Antibody Fv variants against C3MJB8

The target was the protein with UniProt accession C3MJB8.

Target sequence: MRIKNKIKKRIIELIELAYITARKGDLELAREYIKLAEMYSRKGRIKIPLKYKRMFCRKCYTPLITGVTERRRIRSKILIRTCLICNWQRRYVLSRNKGSNKEN

Starting heavy (HC) and light (LC) chains, each numbered sequentially: VH: EVQLLESGGDLVQPGGSLRLSCAASGFTFDDHAMSWVRQAPGKGLEWVSEISGSGWTTEYADSVKGRFTISRDNSQNTLYLQMNSLRVEDTAVYICAREDYDFMKGHLYFDHWGQGTLVTVSS VL: DIQMTQSPSSLSASVGDRVTITCRASQSIRSWLAWFQQKPGKAPKSLIYAASQRQSKVPTQFSGSGSGTDFTLTISSLQPEDFATYYCQQDYSTPYTFGGGTKVEIK

Modelled complex:
């Protein structure tokens, strides 16, 4: 059994805790939990699963809660997420159509 | 297919204890937060408690805080509710519910419900 | 705690009618509102989340709207299987609280 699986579970636990902490309004503590998860990821050389990596702002480490700490907009089949704390944006393609000539 | 099956409901006296179980199947259990919701006979729904997918983070309604403990065993795909110091007003059908996350809308939601197990607290 | 006030508590309607149920939060919950359907002796069924997002396999006669404090569930053309009790719930902050329910009866 690899030690990396145990560290990965700890990273996930911290991100889950950070999200709930932020929903209670304690953004400072929530950011500290994310920073700790990021530290475990770097020191352990363990990638944070994409599901959890998308739960916080990658610039300021604030958990992203719709309508509270982030804004979401959809334009031309692109989801745009804006962190309301630091204004960092990220874009996501809503549909992936490998057969579409317009997407190639 | 997703299945949630509660068990452990019984008739107990005030001050007594009871442990409820919710057996989960058809999905990766530790990927989902879980809740207990209760409904007193002839009454509305009341959220009782929530546990994160990892089991590390829990939340409780004020009416049960300090008396009830939510837990999970991710190796056995089972959710639990330990109920201590039971009161007559705890009489209800207790229902477990699975939570999921819609990334595109950025919202958590309940997507599956069990049928419930009846707890009756009376002298 | 965020109180959810649901109205009406009951209503009578005929098949084909348009039914509107309202839910008001005691403070802003942004879009963190869900709607549930429950038939007697059955488990709740999730209809709407994020105020307006229909759950998979929920029929199109159900729609949700609103944000902030005022929310509406609309059943555009009532079907025989839609006679049930409907609940709103905020999931903005714990404890997640439900409205008192709206019983939709045949008549």
């Amino acid at each position: 059994m690899r030690i990396k699986n145990k560290i990965k579970k700890r990273i996930i636990e911290l991100i889950e805790l950070a999200y709930i902490t932020a929903r209670k309004g304690d953004l400072e503590l929530a950011r500290e939990y994310i920073k700790l998860a990021e530290m475990y990821s770097r020191k352990g050389r363990i990638k944070i699963p994409l599901k959890y990596k998308r739960m916080f702002c990658r610039k300021c480490y604030t958990p992203l809660i719709t309508g509270v700490t982030e804004r979401r907009r959809i334009r031309s089949k692109i989801l745009i997420r804006t962190c309301l704390i630091c204004n960092w944006q990220r874009r996501y393609v809503l549909s992936r159509n490998k057969g579409s000539n317009k997407e190639n | 297919e997703v299945q949630l099956l509660e068990s452990g409901g019984d008739l107990v006296q005030p001050g007594g204890s009871l442990r409820l179980s919710c057996a989960a199947s058809g999905f990766t259990f530790d990927d989902h937060a879980m809740s207990w919701v209760r409904q007193a006979p002839g009454k509305g729904l009341e959220w009782v408690s929530e546990i994160s997918g990892s089991g590390w983070t829990t939340e409780y309604a004020d009416s049960v805080k300090g008396r009830f403990t939510i837990s999970r065993d991710n190796s056995q795909n089972t959710l639990y509710l330990q109920m201590n110091s039971l009161r007559v007003e705890d009489t209800a059908v207790y229902i477990c519910a699975r939570e999921d996350y819609d990334f595109m809308k950025g919202h958590l939601y309940f997507d599956h419900w069990g049928q419930g197990t009846l707890v009756t607290v009376s002298s | 705690d965020i109180q959810m006030t649901q109205s009406p508590s009951s209503l009578s309607a005929s098949v084909g009618d348009r039914v509107t149920i309202t839910c008001r939060a005691s403070q802003s919950i942004r879009s963190w509102l869900a709607w549930f359907q429950q038939k007697p002796g059955k488990a709740p069924k999730s209809l709407i989340y994020a105020a307006s997002q229909r759950q998979s396999k929920v029929p199109t006669q159900f729609s949700g709207s609103g944000s902030g404090t005022d929310f509406t569930l609309t059943i555009s053309s009532l079907q025989p299987e839609d006679f049930a009790t409907y609940y709103c719930q905020q999931d903005y902050s714990t404890p997640y609280t439900f409205g008192g329910g709206t019983k939709v009866e045949i008549k």

Structures and outcomes alike were computed rather than measured, with each edit's effect inferred from how well the predicted interface scored.

Design 1 paired HC W56L with HC K105G and was a far poorer predicted binder than the start, which remained the current lead. HC Trp56 had rested against target Glu13 and Leu17, while HC Lys105 had only grazed target Thr66 and Arg72. The new complex could not be modelled reliably. A smaller contact surface at 56 or a looser backbone at 105 might have contributed, but the two were not separated.

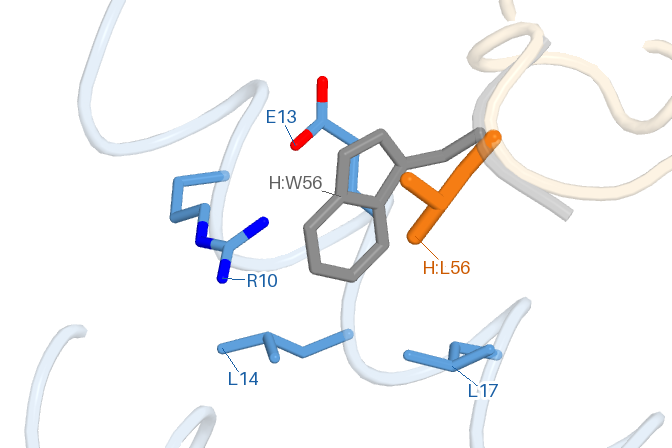
HC W56L near target Arg10, Glu13, Leu14 and Leu17, with the old side chain gray, the new one orange and target residues blue. Throughout, dashed lines are the polar contacts of just the one model drawn; the text follows the consensus of the predictions, so the two can differ.

Design 2, HC T57Y with LC Y92Q, scored far below the current lead and was dropped. HC Thr57 had sat against target Ile20, and LC Tyr92 against target Val68. With no dependable binding geometry to inspect, crowding at the first hydrophobic contact and loss of the ring at the second both remained possible causes.

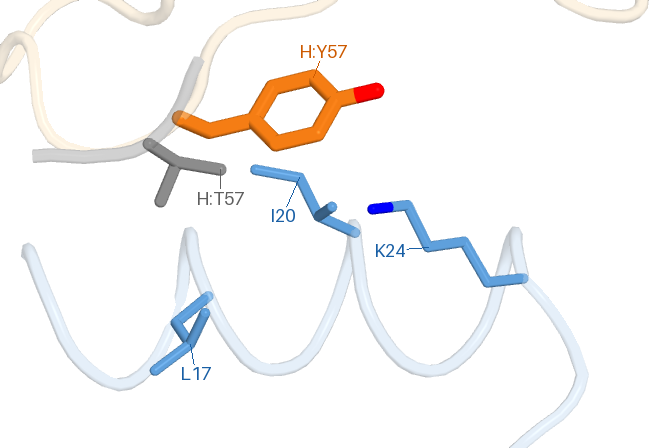
HC T57Y beside target Leu17, Ile20 and Lys24.

In design 3, HC K105S and HC H107Y improved predicted binding, and the pair was carried forward. HC Ser105 only brushed target Thr66 and Arg72, as lysine had, and HC Tyr107 took over histidine's contact with Thr66. Nearby, HC Leu108 gained packing against target Tyr19. Removing a positive charge near Arg72 may have helped, as may the larger ring, but neither edit was tested alone.

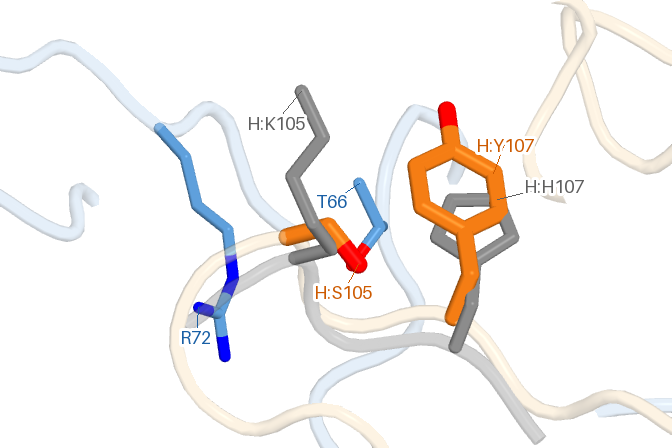
HC K105S and HC H107Y with target Thr66 and Arg72.

Design 4 introduced HC W56R, and predicted binding was essentially unchanged. In the current lead, HC Trp56 lay against target Arg10 and Glu13. Arginine kept the Glu13 packing and added a salt bridge to it, but also brought its charge close to Arg10. Attraction and repulsion plausibly cancelled, and the edit was not kept.

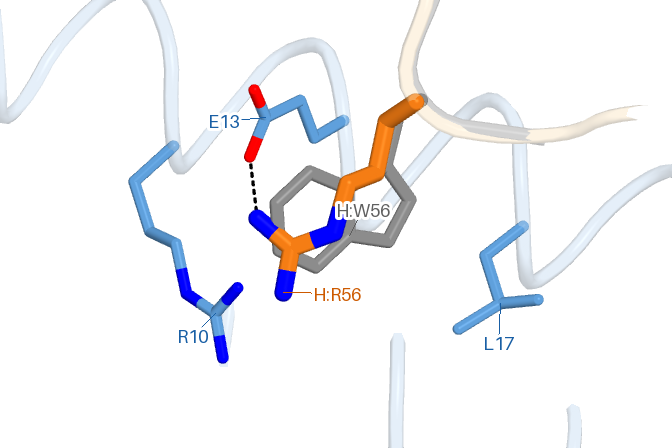
HC W56R among target Arg10, Glu13 and Leu17.

Design 5 combined HC S105K and HC G106T, which sharply reduced predicted binding, and neither was retained. HC Ser105 had made little contact, whereas the backbone of HC Gly106 had hydrogen-bonded to target Thr66. The variant's placement on the target was uncertain. Threonine may have resisted a backbone shape open to glycine, although the returning lysine could also have contributed.

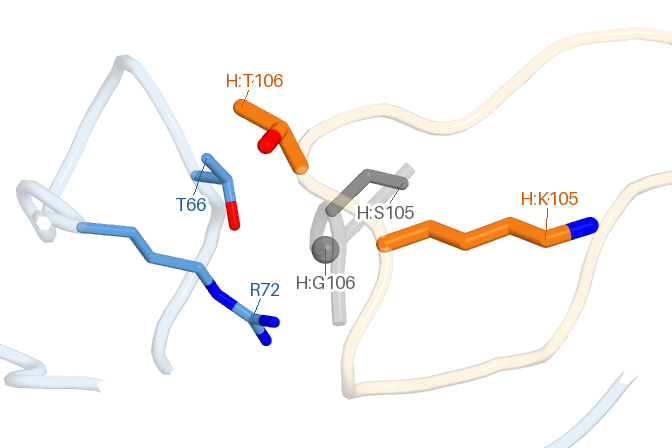
HC S105K and HC G106T near target Thr66 and Arg72.

With LC D91Y, design 6 scored slightly below the current lead and was set aside. Both aspartate and tyrosine hydrogen-bonded to target Arg23 through the backbone, so the ring added no contact of its own. Elsewhere, HC Thr57 reached target Leu17 and HC Asp100 formed a salt bridge with target Lys102, while HC Ser52 lost its packing against target Glu16. These mixed shifts did not clearly explain the small decline.

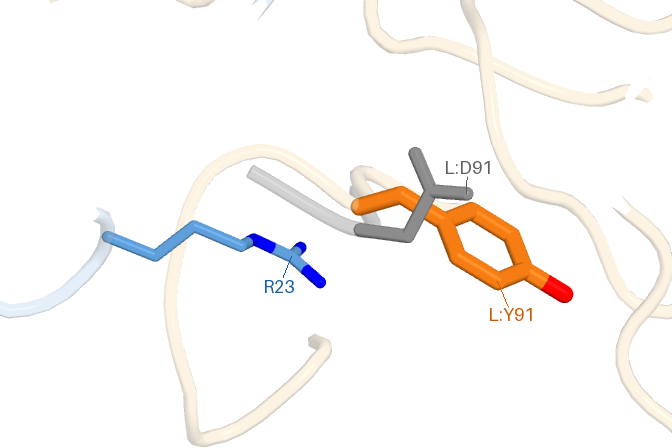
LC D91Y next to target Arg23.

Design 7, carrying HC D102V and HC S105K, was a much poorer predicted binder and was discarded. HC Asp102 had held no consistent target contact, HC Ser105 only marginal ones, and the new model was too uncertain to read. Both edits made the loop more positive, which may have suited this basic target badly. Lysine at 105 had been compatible with a defined interface at the start, so it could not simply be assigned the blame.

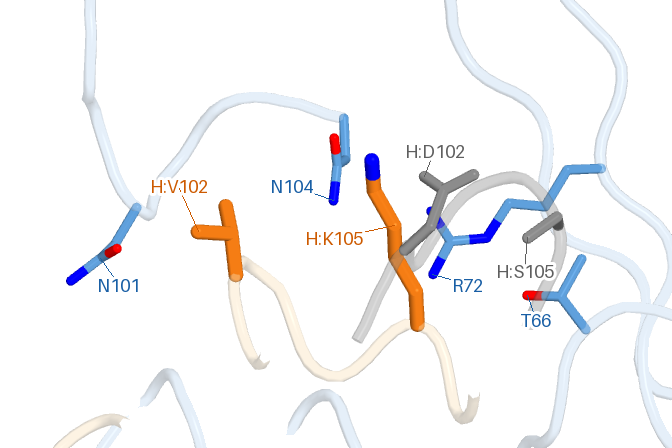
HC D102V and HC S105K with target Thr66, Arg72, Asn101 and Asn104, the old binder superimposed on the new pose.

Design 8 made the single edit HC W56I, was a better predicted binder, and became the current lead. Isoleucine kept tryptophan's contact with target Glu13 but not the one with Arg10. HC Thr57 gained packing against target Leu17, and HC Ser52 lost packing against target Glu16. A compact, branched side chain may have let this loop settle more comfortably on the target helix. The similar leucine had appeared only alongside HC K105G, so it offered no clean comparison.

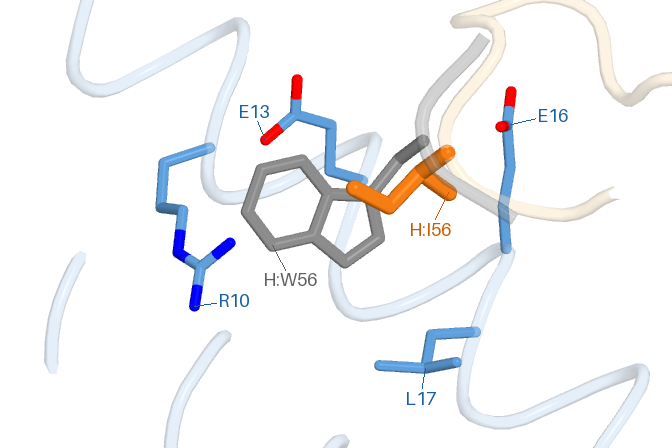
HC W56I with target Arg10, Glu13, Glu16 and Leu17.

In design 9, HC L108Y and LC D91S slightly improved predicted binding, and both entered the current lead. HC Leu108 had by then only skimmed target Tyr19 and Arg23, whereas tyrosine packed against Tyr19. LC Ser91 preserved the backbone hydrogen bond to target Arg23, and LC Trp32 lost its contact with target Ile65. The aromatic pairing was a plausible source of the small gain, though it was not isolated.

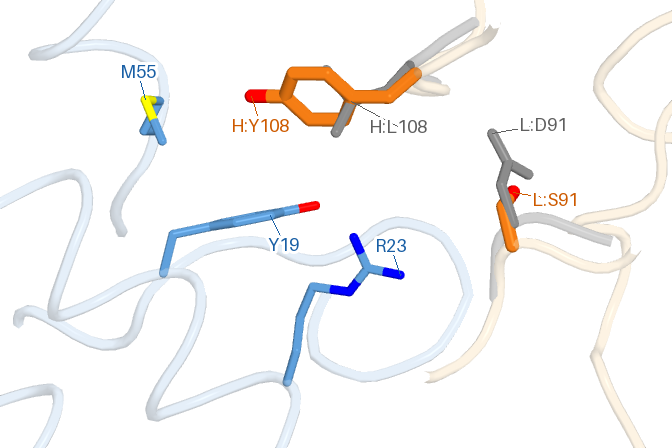
HC L108Y and LC D91S with target Tyr19, Arg23 and Met55.

Design 10 introduced HC E50Y, which reduced predicted binding and was not kept. Neither glutamate nor tyrosine touched the target consistently, but their neighbours shifted. HC Ile56 gained contacts with target Lys9 and Ile12, and HC Thr57 exchanged packing against target Leu17 for a hydrogen bond to Glu16. Backbone hydrogen bonds from HC Asp31 to target Lys51 and from HC Ser54 to target Glu16 disappeared. The effect therefore seemed indirect.

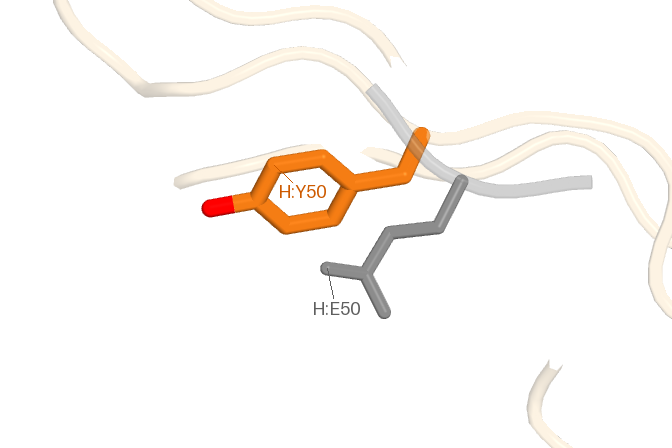
HC E50Y, with no target residue near enough to be drawn.

Design 11, HC E50W, scored about level with the current lead, which stayed in place. Unlike glutamate, tryptophan reached target Ile20, while the surrounding contacts changed just as they had with tyrosine. The added hydrophobic contact may have offset the cost of that rearrangement.

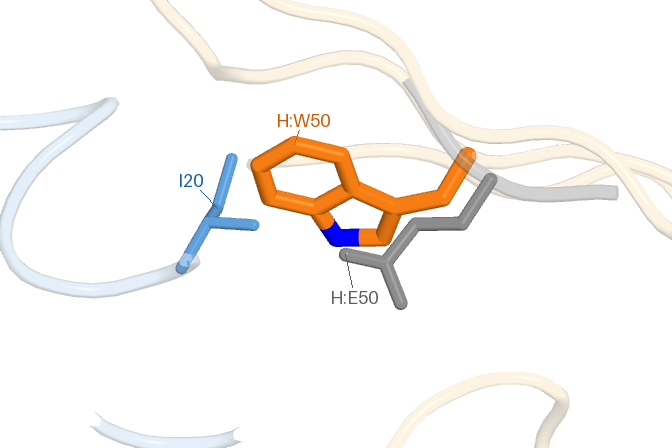
HC E50W beside target Ile20.

Design 12 joined HC I56E with LC W32H, and predicted binding was greatly reduced, so neither was carried forward. HC Ile56 had lain against target Glu13, and LC Trp32 had hydrogen-bonded to the backbone of target Thr66. No trustworthy arrangement emerged for the variant. Glutamate may have been repelled by Glu13, and the shorter histidine may have missed the hydrogen bond, but their shares were unknown.

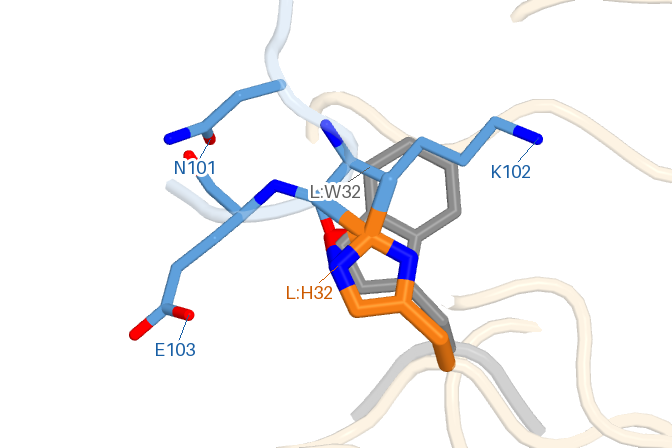
LC W32H with target Asn101, Lys102 and Glu103, the old binder superimposed on the new pose.

In design 13, HC E50F left predicted binding about the same and was not adopted. Like glutamate, phenylalanine made no lasting target contact, although LC Trp32 gained packing against target Arg23 and LC Ser56 against target Lys98. The backbone hydrogen bonds lost with tyrosine and tryptophan survived, perhaps explaining why this ring was tolerated without a compensating contact of its own.

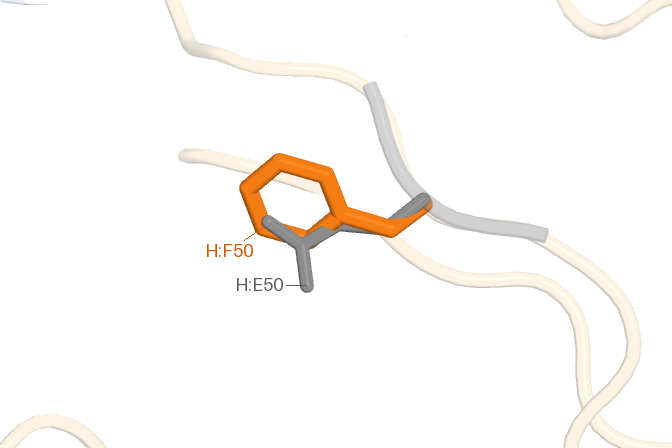
HC E50F, with no target residue within drawing distance.

Design 14, HC M104V with LC Y92V, scored on a par with the current lead and did not replace it. HC Val104 kept methionine's backbone hydrogen bond to target Arg72 and its contact with Leu94, but no longer reached Ile74 or Leu79. LC Val92 kept the backbone bond to target Arg23 but lost Val68. New contacts, including a salt bridge from HC Asp102 to target Lys102 and a hydrogen bond from HC Asp100 to target Asn101, may have balanced the lost packing.

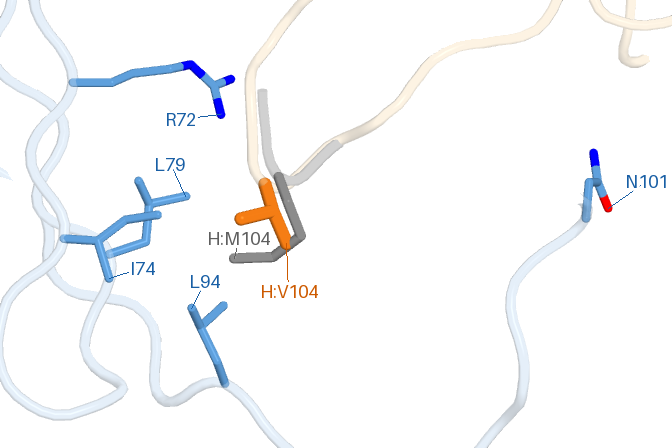
HC M104V with target Arg72, Ile74, Leu79, Leu94 and Asn101.

Design 9 ranked best overall and was a far better predicted binder than the start, with a confidently modelled interface. It carried HC W56I, HC K105S, HC H107Y, HC L108Y and LC D91S.

Final sequence: VH: EVQLLESGGDLVQPGGSLRLSCAASGFTFDDHAMSWVRQAPGKGLEWVSEISGSGITTEYADSVKGRFTISRDNSQNTLYLQMNSLRVEDTAVYICAREDYDFMSGYYYFDHWGQGTLVTVSS VL: DIQMTQSPSSLSASVGDRVTITCRASQSIRSWLAWFQQKPGKAPKSLIYAASQRQSKVPTQFSGSGSGTDFTLTISSLQPEDFATYYCQQSYSTPYTFGGGTKVEIK

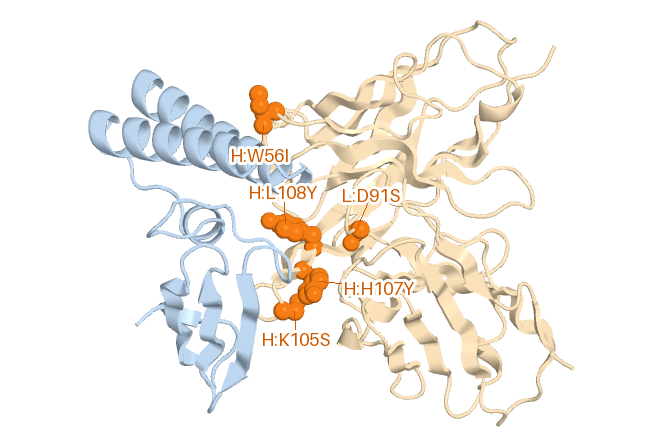
The whole final complex, with the target pale blue, the binder pale orange and side chains that differ from the start as orange spheres.

Along the target helix from Glu13 to Lys24, the predictions favored a compact hydrophobic isoleucine at HC 56, the only gain traced to a single edit. Around it, HC Ser52 and Ser54 hydrogen-bonded to target Glu16, HC Thr57 covered target Leu17 and Ile20, and HC Glu59 paired with target Lys24. On the target strands, HC Phe103 and Met104 supplied hydrophobic packing around Leu79 and backbone bonds to Arg72. The favored loop continued with a small neutral residue at HC 105, glycine at 106, and tyrosines at 107 and 108 against target Thr66 and Tyr19, although that evidence came from paired edits. LC Arg30 and Trp32 held the target backbone at Gly67 and Thr66, while LC 91 and 92 bound target Arg23 through their own backbones.

The predictions disfavored tyrosine at HC 50 and, slightly, at LC 91. The largest predicted losses all came from pairs, so they argued only tentatively against added positive charge at HC 102 to 105, an acid facing target Glu13, extra bulk at HC 57 or 106, and a smaller ring at LC 32.